# Editing a nanobody against an E2F/DP winged-helix domain

The surface this nanobody covers is mostly helical, with a patch of leucine, isoleucine and valine side chains bordered by polar ones, and a loop and strand to one side. It belongs to an E2F/DP family winged-helix DNA-binding domain-containing protein from Pterygota, the winged insects. All structures and outcomes here are computed, with no assay behind them.

Target sequence: MADNQQSRFEKSLGLLTIRFVSLLQKAKDGVLDLKIAADMLAVRQKRRIYDITNVLEGIGLIEKKSKNSIQWK

Starting nanobody: EVQLVESGGGLVRAGGSLRLSCAASLRDPDDFIFVAGWFRQDPGKEREFVAAILWVVGVTSYPDSVKGRFTISKDNARNAVYLQMNNLKPEDTAVYYCAVNGGRLRPLREADYWGQGTQVTVSS

Co-folded model of the target and the binder:
């Protein structure tokens, strides 16, 4: 049934977000390299990591330190 | 499609408290909440960010203007979002809007779904 693919998307996004925030909370000095994060999370589409960071930045949970690194606030 | 209905606004004296509620109706089985929050707006001004919660993780965020006075929370079973507002000041007077973003990973200020707004008036 096709309905399982959308449910898998929601669960996959949720799991990725939990793992990403966990990495960020454990990061030294609260700084995380996005290329390293994508590798550690085994993300096929690195765009999802950047989209998640844009959401988090928009609500003030992180700020961009450089092109590929972010700071947990 | 997600429909949002705010409630709990009203008139209160400075120093008082109000609790706003936002009920989310998830009509499609594929709808979900990724981030939810509150904005407020005075006539003639731009919308001001007030609070947000990252749904699956539960992490919250606030600007300095309300930090320590306002608390956002959620109820997963009811798909509800709340804003507890304590030690209210006249400067908090505004229309308060609930906002929700789902799987379209956009900033909350550009959310796909907004409530109708509820008026909060804080008198001296």
């Amino acid at each position: 049934m096709a309905d399982n693919q959308q449910s898998r998307f929601e669960k996959s996004l949720g799991l990725l977000t939990i793992r990403f925030v966990s990495l960020l909370q454990k990061a030294k000095d609260g700084v995380l390299d996005l290329k390293i994060a994508a590798d550690m999370l085994a993300v096929r589409q690195k765009r999802r990591i950047y989209d998640i960071t844009n959401v988090l930045e928009g609500i003030g949970l992180i700020e961009k330190k450089s092109k590929n690194s972010i700071q947990w606030k | 499609e997600v429909q949002l209905v705010e409630s709990g606004g009203g008139l209160v004296r400075a120093g008082g408290s109000l609790r706003l509620s936002c009920a989310a109706s998830l009509r499609d089985p594929d709808d979900f909440i990724f981030v939810a929050g509150w904005f407020r707006q005075d006539p003639g001004k731009e919308r001001e960010f007030v609070a947000a919660i990252l749904w699956v993780v539960g992490v919250t965020s606030y600007p300095d203007s309300v930090k320590g006075r306002f608390t956002i929370s959620k109820d997963n079973a009811r798909n509800a979002v709340y804003l507890q507002m304590n030690n209210l000041k006249p400067e908090d007077t505004a229309v308060y809007y609930c906002a929700v973003n789902g799987g379209r990973l956009r900033p909350l200020r550009e959310a796909d779904y907004w409530g109708q707004g509820t008026q909060v008036t804080v008198s001296s």

Numbering is sequential along each chain, with no antibody scheme. Every edit is in the binder, and each step is compared with the parent, the best design so far.

## Step 1: F34→Y and V57→T

F34→Y and V57→T are expected to raise affinity for the target. In CDR1, the new tyrosine keeps the phenylalanine's place against target L13, T17 and V55 and adds a hydrogen bond to T17. In CDR2, the threonine stays on target T17 and I18 but lets go of V21. The hydrogen bond may help, though the edits cannot be separated. Both are carried forward.

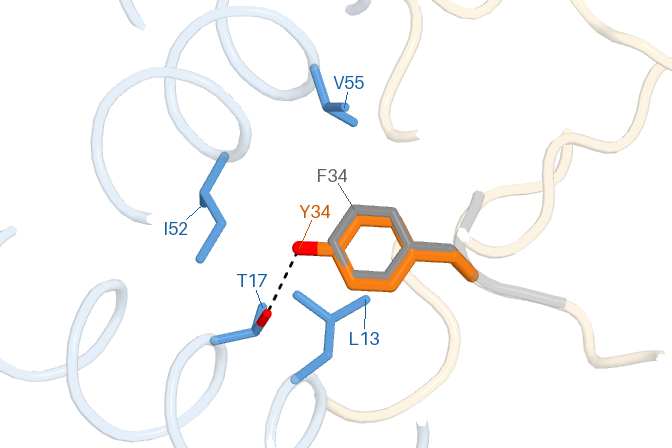
F34→Y beside target L13, T17 and V55, with the old side chain gray, the new one orange and the target's residues blue. Each close-up shows one of several predicted models, with close polar atoms joined by dashes; the description keeps to bonds found in a majority of the models.

## Step 2: F32→R, V35→L and P107→Q

When F32→R, V35→L and P107→Q are introduced, the predicted complex is far weaker. The binder has no dependable placement. In the parent, F32 lies against target F9, E10 and L13, V35 meets target V55 and I59, and P107 only grazes the surface. Trading a well-packed ring for a charged chain is one plausible cause.

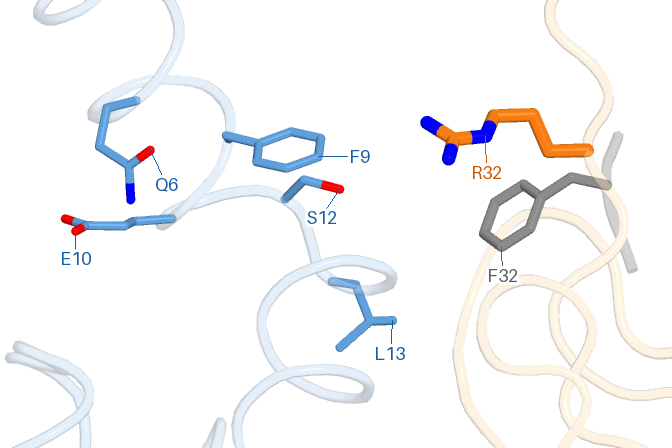
F32→R with target F9, E10 and L13.

## Step 3: Y34→F and L105→F

The computed binding call for Y34→F and L105→F is a large loss. Both positions keep their packing partners, though binder 34 gives up its hydrogen bond. Elsewhere, F32 leaves target F9 and L13, and D30 loses a backbone hydrogen bond to target Q6. A ring at CDR3 position 105, which shares target L13 with CDR1, may crowd that loop.

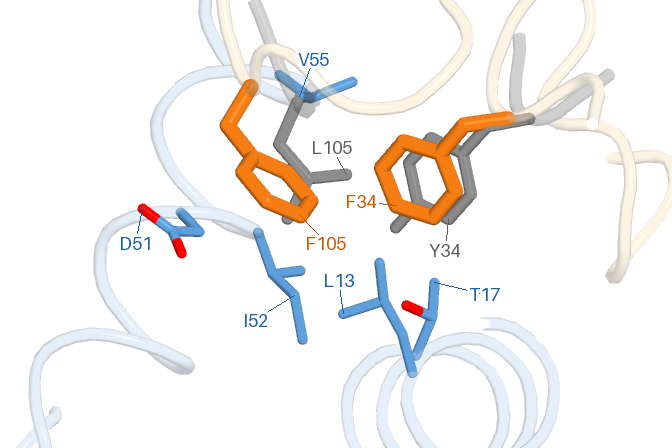
L105→F and Y34→F around target L13, T17, D51 and V55.

## Step 4: V35→A and L105→G

V35→A and L105→G are expected to lower affinity sharply. The alanine loses target I59 and hardly reaches V55. The glycine exchanges leucine's packing on target L13, D51 and V55 for a backbone hydrogen bond to N54. Binder D30, F32 and V56 also lose contacts, suggesting that removing this much nonpolar bulk loosens the wider interface.

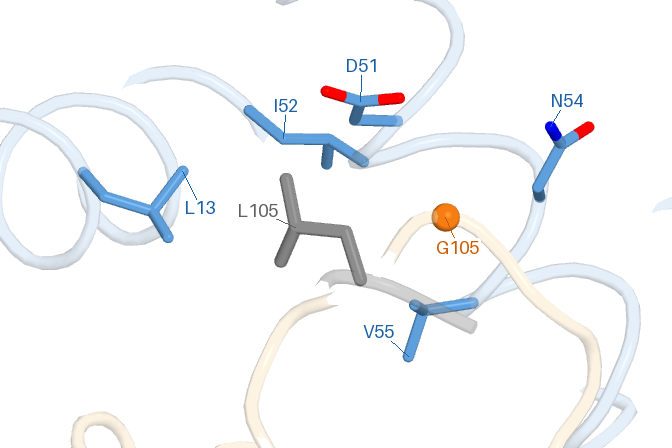
L105→G near target L13, D51, N54 and V55.

## Step 5: T57→Y and G103→F

With T57→Y and G103→F, the modelled complex is much weaker. The tyrosine leaves target T17, keeps I18, reaches V21 and hydrogen-bonds to Q25. In CDR3, where glycine brushed target F9, the phenylalanine finds no lasting partner. These contacts do not explain so large a drop.

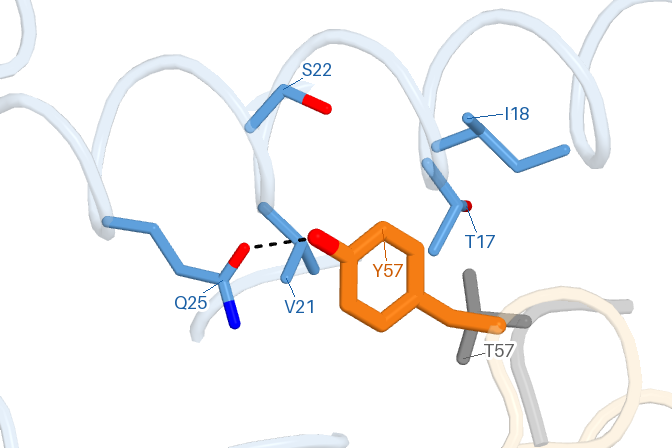
T57→Y alongside target T17, I18, V21 and Q25.

## Step 6: Y34→H, L105→D and R106→I

The prediction for Y34→H, L105→D and R106→I is a large loss of binding. No reliable arrangement emerges. Binder R106 only skimmed target V55, but Y34 and L105 both covered L13 and V55. An aspartate at 105 would bring negative charge to that nonpolar patch, close to target D51, which makes it a reasonable suspect.

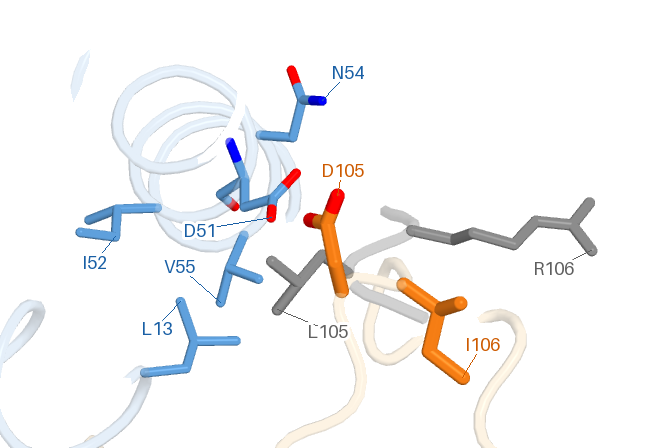
L105→D and R106→I near target L13, D51 and V55.

## Step 7: Y34→R and L105→N

Y34→R and L105→N are expected to cut affinity severely. Again the binder's position is uncertain. The side chains that covered target L13 and V55 have become charged and polar. Burying such groups means stripping away their water, a cost that a hydrocarbon surface probably cannot repay.

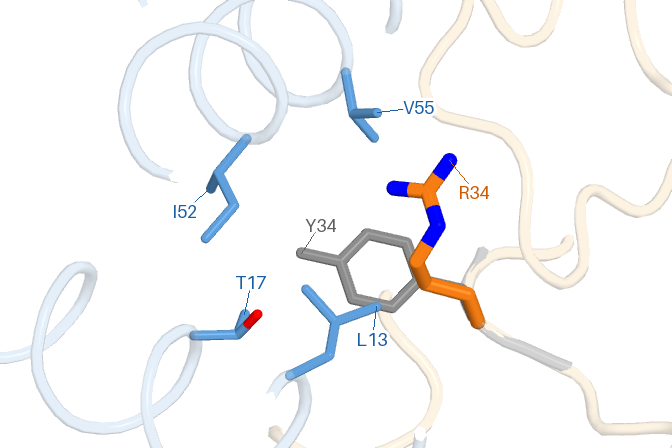
Y34→R laid onto the parent's pose, with target L13, T17 and V55.

## Step 8: D28→S and G103→S

When D28→S and G103→S are introduced, the predicted complex is essentially no different. CDR1 position 28 has no persistent target contact either way, and serine at 103 grazes target F9 as glycine did. Binder L105 slips off target V55 without evident cost. These peripheral positions seem to tolerate serine, but the parent stays.

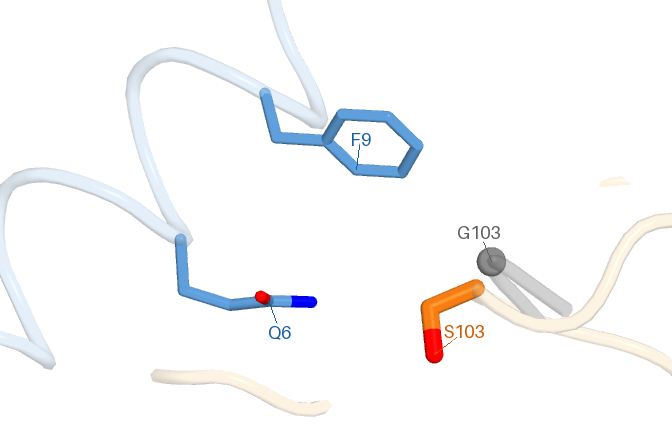
G103→S near target Q6 and F9.

## Step 9: F32→R and S61→G

The computed call for F32→R and S61→G is a heavy loss. The complex cannot be placed with confidence. Besides removing the ring from target F9 and L13, this pair deletes the CDR2 serine that hydrogen-bonds to the backbone of target I59 and rests on target L61. F32→R has now appeared in two large losses, though never alone.

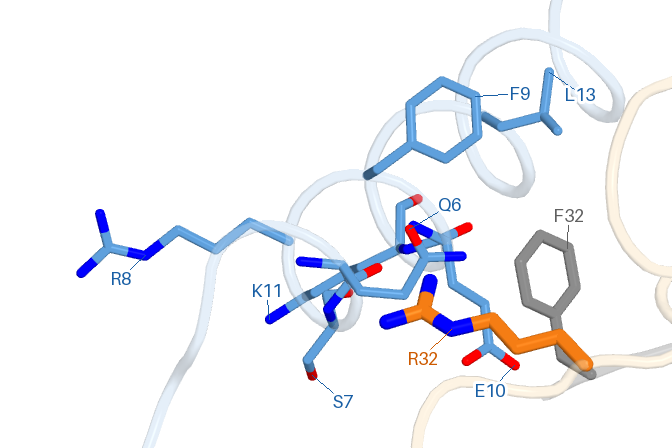
F32→R overlaid on the parent's pose, among target F9, E10 and L13.

## Step 10: V56→I and V59→G

V56→I and V59→G are expected to reduce affinity greatly. No trustworthy pose remains. In the parent, binder V56 sits against target G14, T17 and I18, and binder V59 against target L61. Isoleucine might be too large for the close approach to G14, or glycine might strip packing and make CDR2 too flexible.

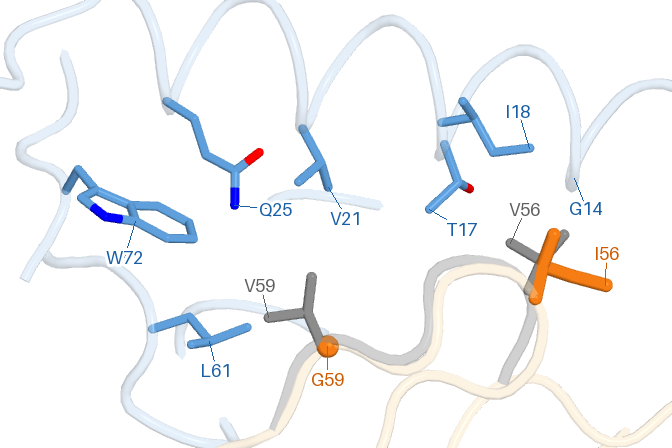
V56→I and V59→G laid onto the parent's pose, with target G14, T17, I18 and L61.

## Step 11: Y34→L, L54→H and P107→I

With Y34→L, L54→H and P107→I, the predicted complex is far weaker. Its geometry is unresolved. Binder 34 loses its ring and hydroxyl, while a polar histidine replaces the CDR2 leucine that met target T17 and L56. Either looks more disruptive than changing P107, which only brushed target N54 and G58, but none is tested separately.

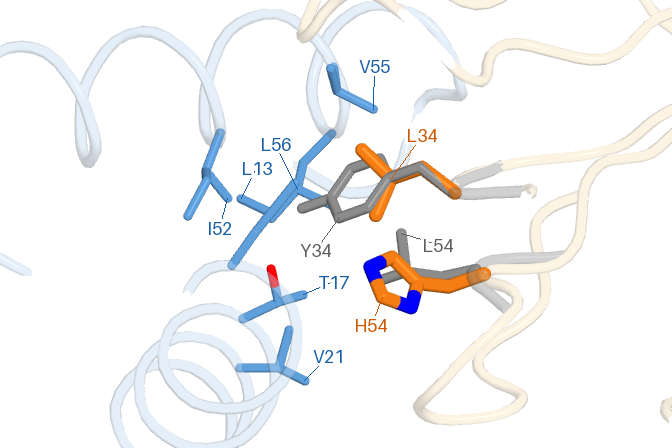
Y34→L and L54→H on the parent's pose, near target L13, T17, V55 and L56.

## Step 12: D30→L and L54→Y

The modelled binding call for D30→L and L54→Y is a large loss. The binder finds no convincing position. In the parent, D30 hydrogen-bonds to target N4 and, through a backbone bond, to Q6. Leucine's side chain cannot form hydrogen bonds, and tyrosine may overfill the space at target T17 and L56.

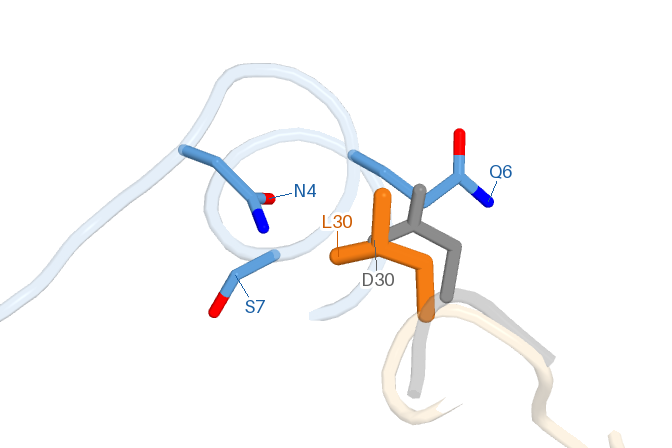
D30→L overlaid on the parent's pose, beside target N4, Q6 and S7.

## Step 13: L54→M and G103→A

L54→M and G103→A are expected to lower affinity substantially. Methionine holds target L56 but loses T17, and alanine now rests against target F9. Binder V35 also comes away from target V55 and I59. Since serine was tolerated at 103, the likelier cause is position 54, where leucine's branched shape may matter as well as its hydrophobicity.

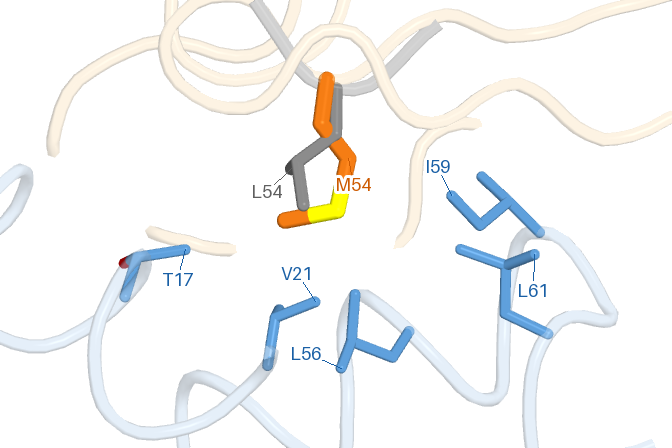
L54→M among target T17, L56 and I59.

## Step 14: F32→G

When F32→G is introduced, the predicted complex is weaker. The packing on target F9 and L13 disappears, leaving a faint touch on E10, and neighbouring binder D30 loses its hold on target Q6. This lone edit shows that F32 contributes, probably by covering nonpolar surface and steadying CDR1.

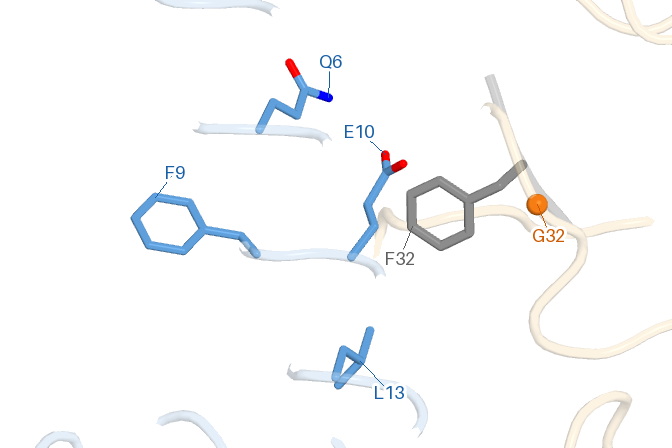
F32→G with target Q6, F9, E10 and L13.

## Step 15: R106→I

The computed binding call for R106→I is a gain. Arginine and isoleucine alike only skim target V55, so the contacts do not explain it. Removing a charge beside the nonpolar patch, or stiffening CDR3, could help. The edit joins the parent, and the result suggests that step 6's loss came from its other edits.

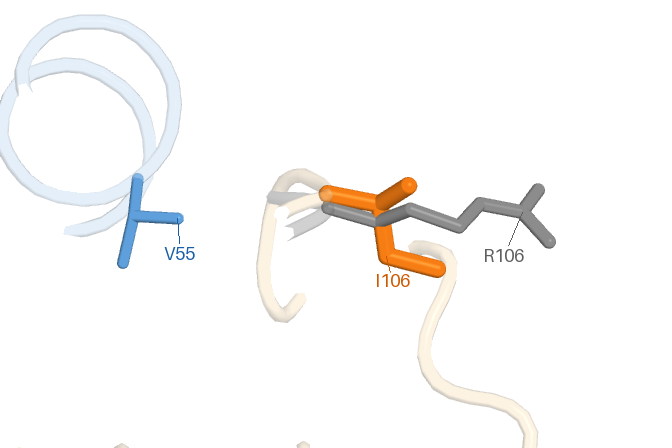
R106→I beside target V55.

## Step 16: Y34→F, V59→I and N101→V

Y34→F, V59→I and N101→V are expected to raise affinity. Binder I59 keeps target L61 and extends to W72, a plausible benefit of the longer side chain. F34 retains its packing without the hydrogen bond, position 101 makes no sustained contact before or after, and L105 leaves target V55.

Credit cannot be assigned, but the tyrosine hydroxyl is evidently dispensable here, which points toward L105→F as the problem in step 3. All three edits are carried forward.

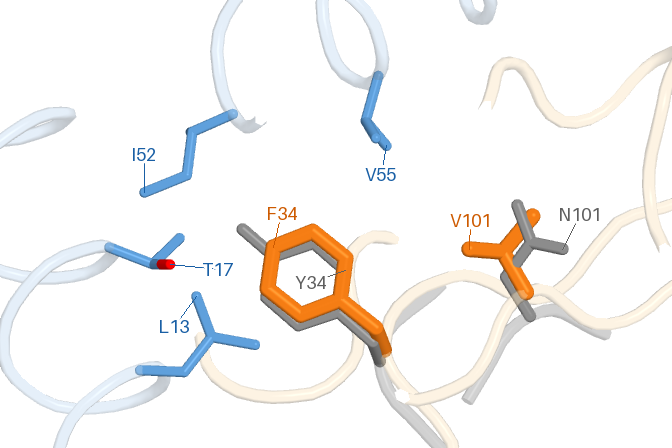
Y34→F and N101→V, with target L13, T17 and V55.

## Step 17: L54→F, L105→I and L108→F

With L54→F, L105→I and L108→F, the modelled complex is much weaker. There is no credible pose to inspect. In the parent, binder L54 meets target T17 and L56, L105 meets L13 and D51, and L108 meets target I59. Every replacement is hydrophobic, so size or branching is the likely difficulty.

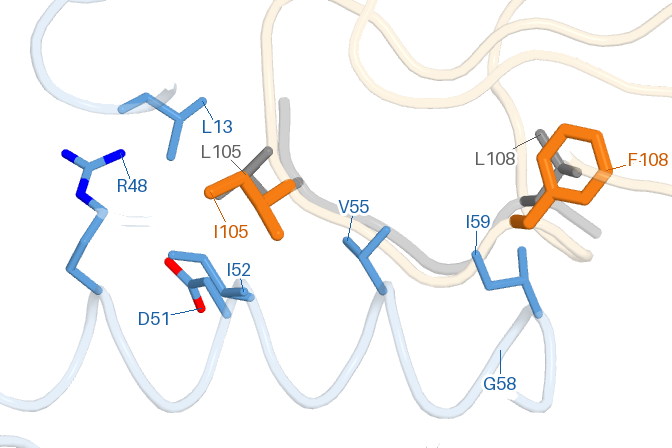
L105→I and L108→F laid onto the parent's pose, near target L13, D51 and I59.

## Step 18: T57→V and I106→R

The predicted binding call for T57→V and I106→R is a loss. Valine keeps target I18 and regains V21, arginine grazes V55 as isoleucine did, and binder F32 loses target F9. Undoing step 15 could account for the decline, so threonine's own value at 57 remains uncertain. The parent stays.

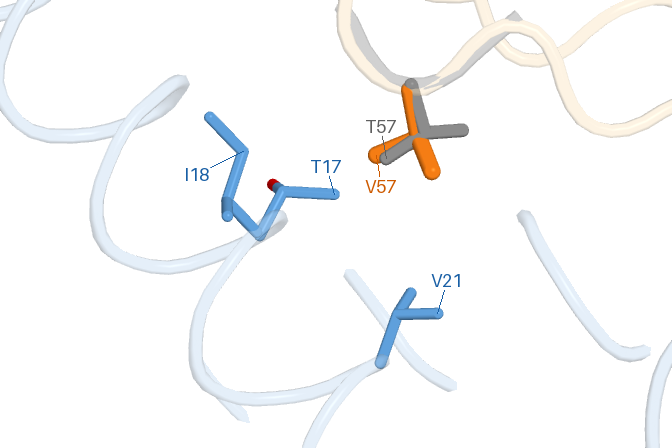
T57→V against target T17, I18 and V21.

## The resulting design

The best design comes from step 16. It differs from the start by V57→T, V59→I, N101→V and R106→I, with position 34 back at phenylalanine. It is predicted to bind far better than the start, with a confidently modelled interface.

Final nanobody: EVQLVESGGGLVRAGGSLRLSCAASLRDPDDFIFVAGWFRQDPGKEREFVAAILWVTGITSYPDSVKGRFTISKDNARNAVYLQMNNLKPEDTAVYYCAVVGGRLIPLREADYWGQGTQVTVSS

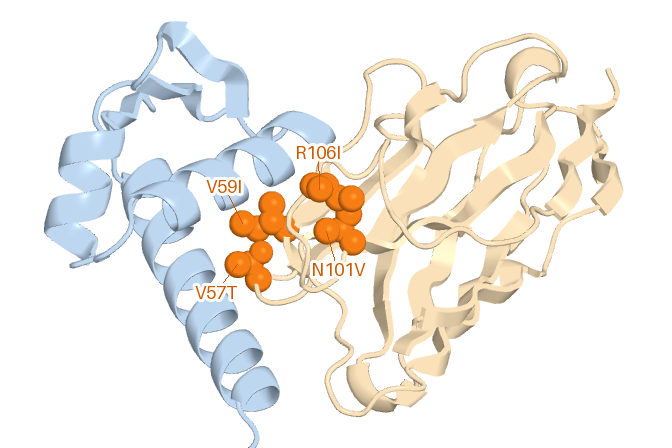
The whole final complex, with the target pale blue, the binder pale orange and side chains that differ from the start as orange spheres.

## What this target wants

The predictions favor closely fitted nonpolar side chains across the helical face. In CDR1, that means phenylalanine at 32 for target F9 and L13, phenylalanine or tyrosine at 34 for target L13, T17 and V55, and valine at 35 for target V55 and I59. They also favor binder L54 against target T17 and L56, and binder L105 against target L13 and D51. Every variant replacing either leucine fares far worse, although each includes other edits.

Around this core, the best model has small side chains at binder 56 and 57 on target I18, binder I59 reaching target L61 and W72, and binder F49, A52 and L108 gathered on target I59. Binder D30 and S61 supply hydrogen bonds to target N4 and the target I59 backbone. At 106, isoleucine is favored over arginine despite minimal contact.

The predictions argue against putting charge into the packed core, shrinking its side chains to glycine, or swapping its leucines for rings on the assumption that more hydrophobic bulk will fit.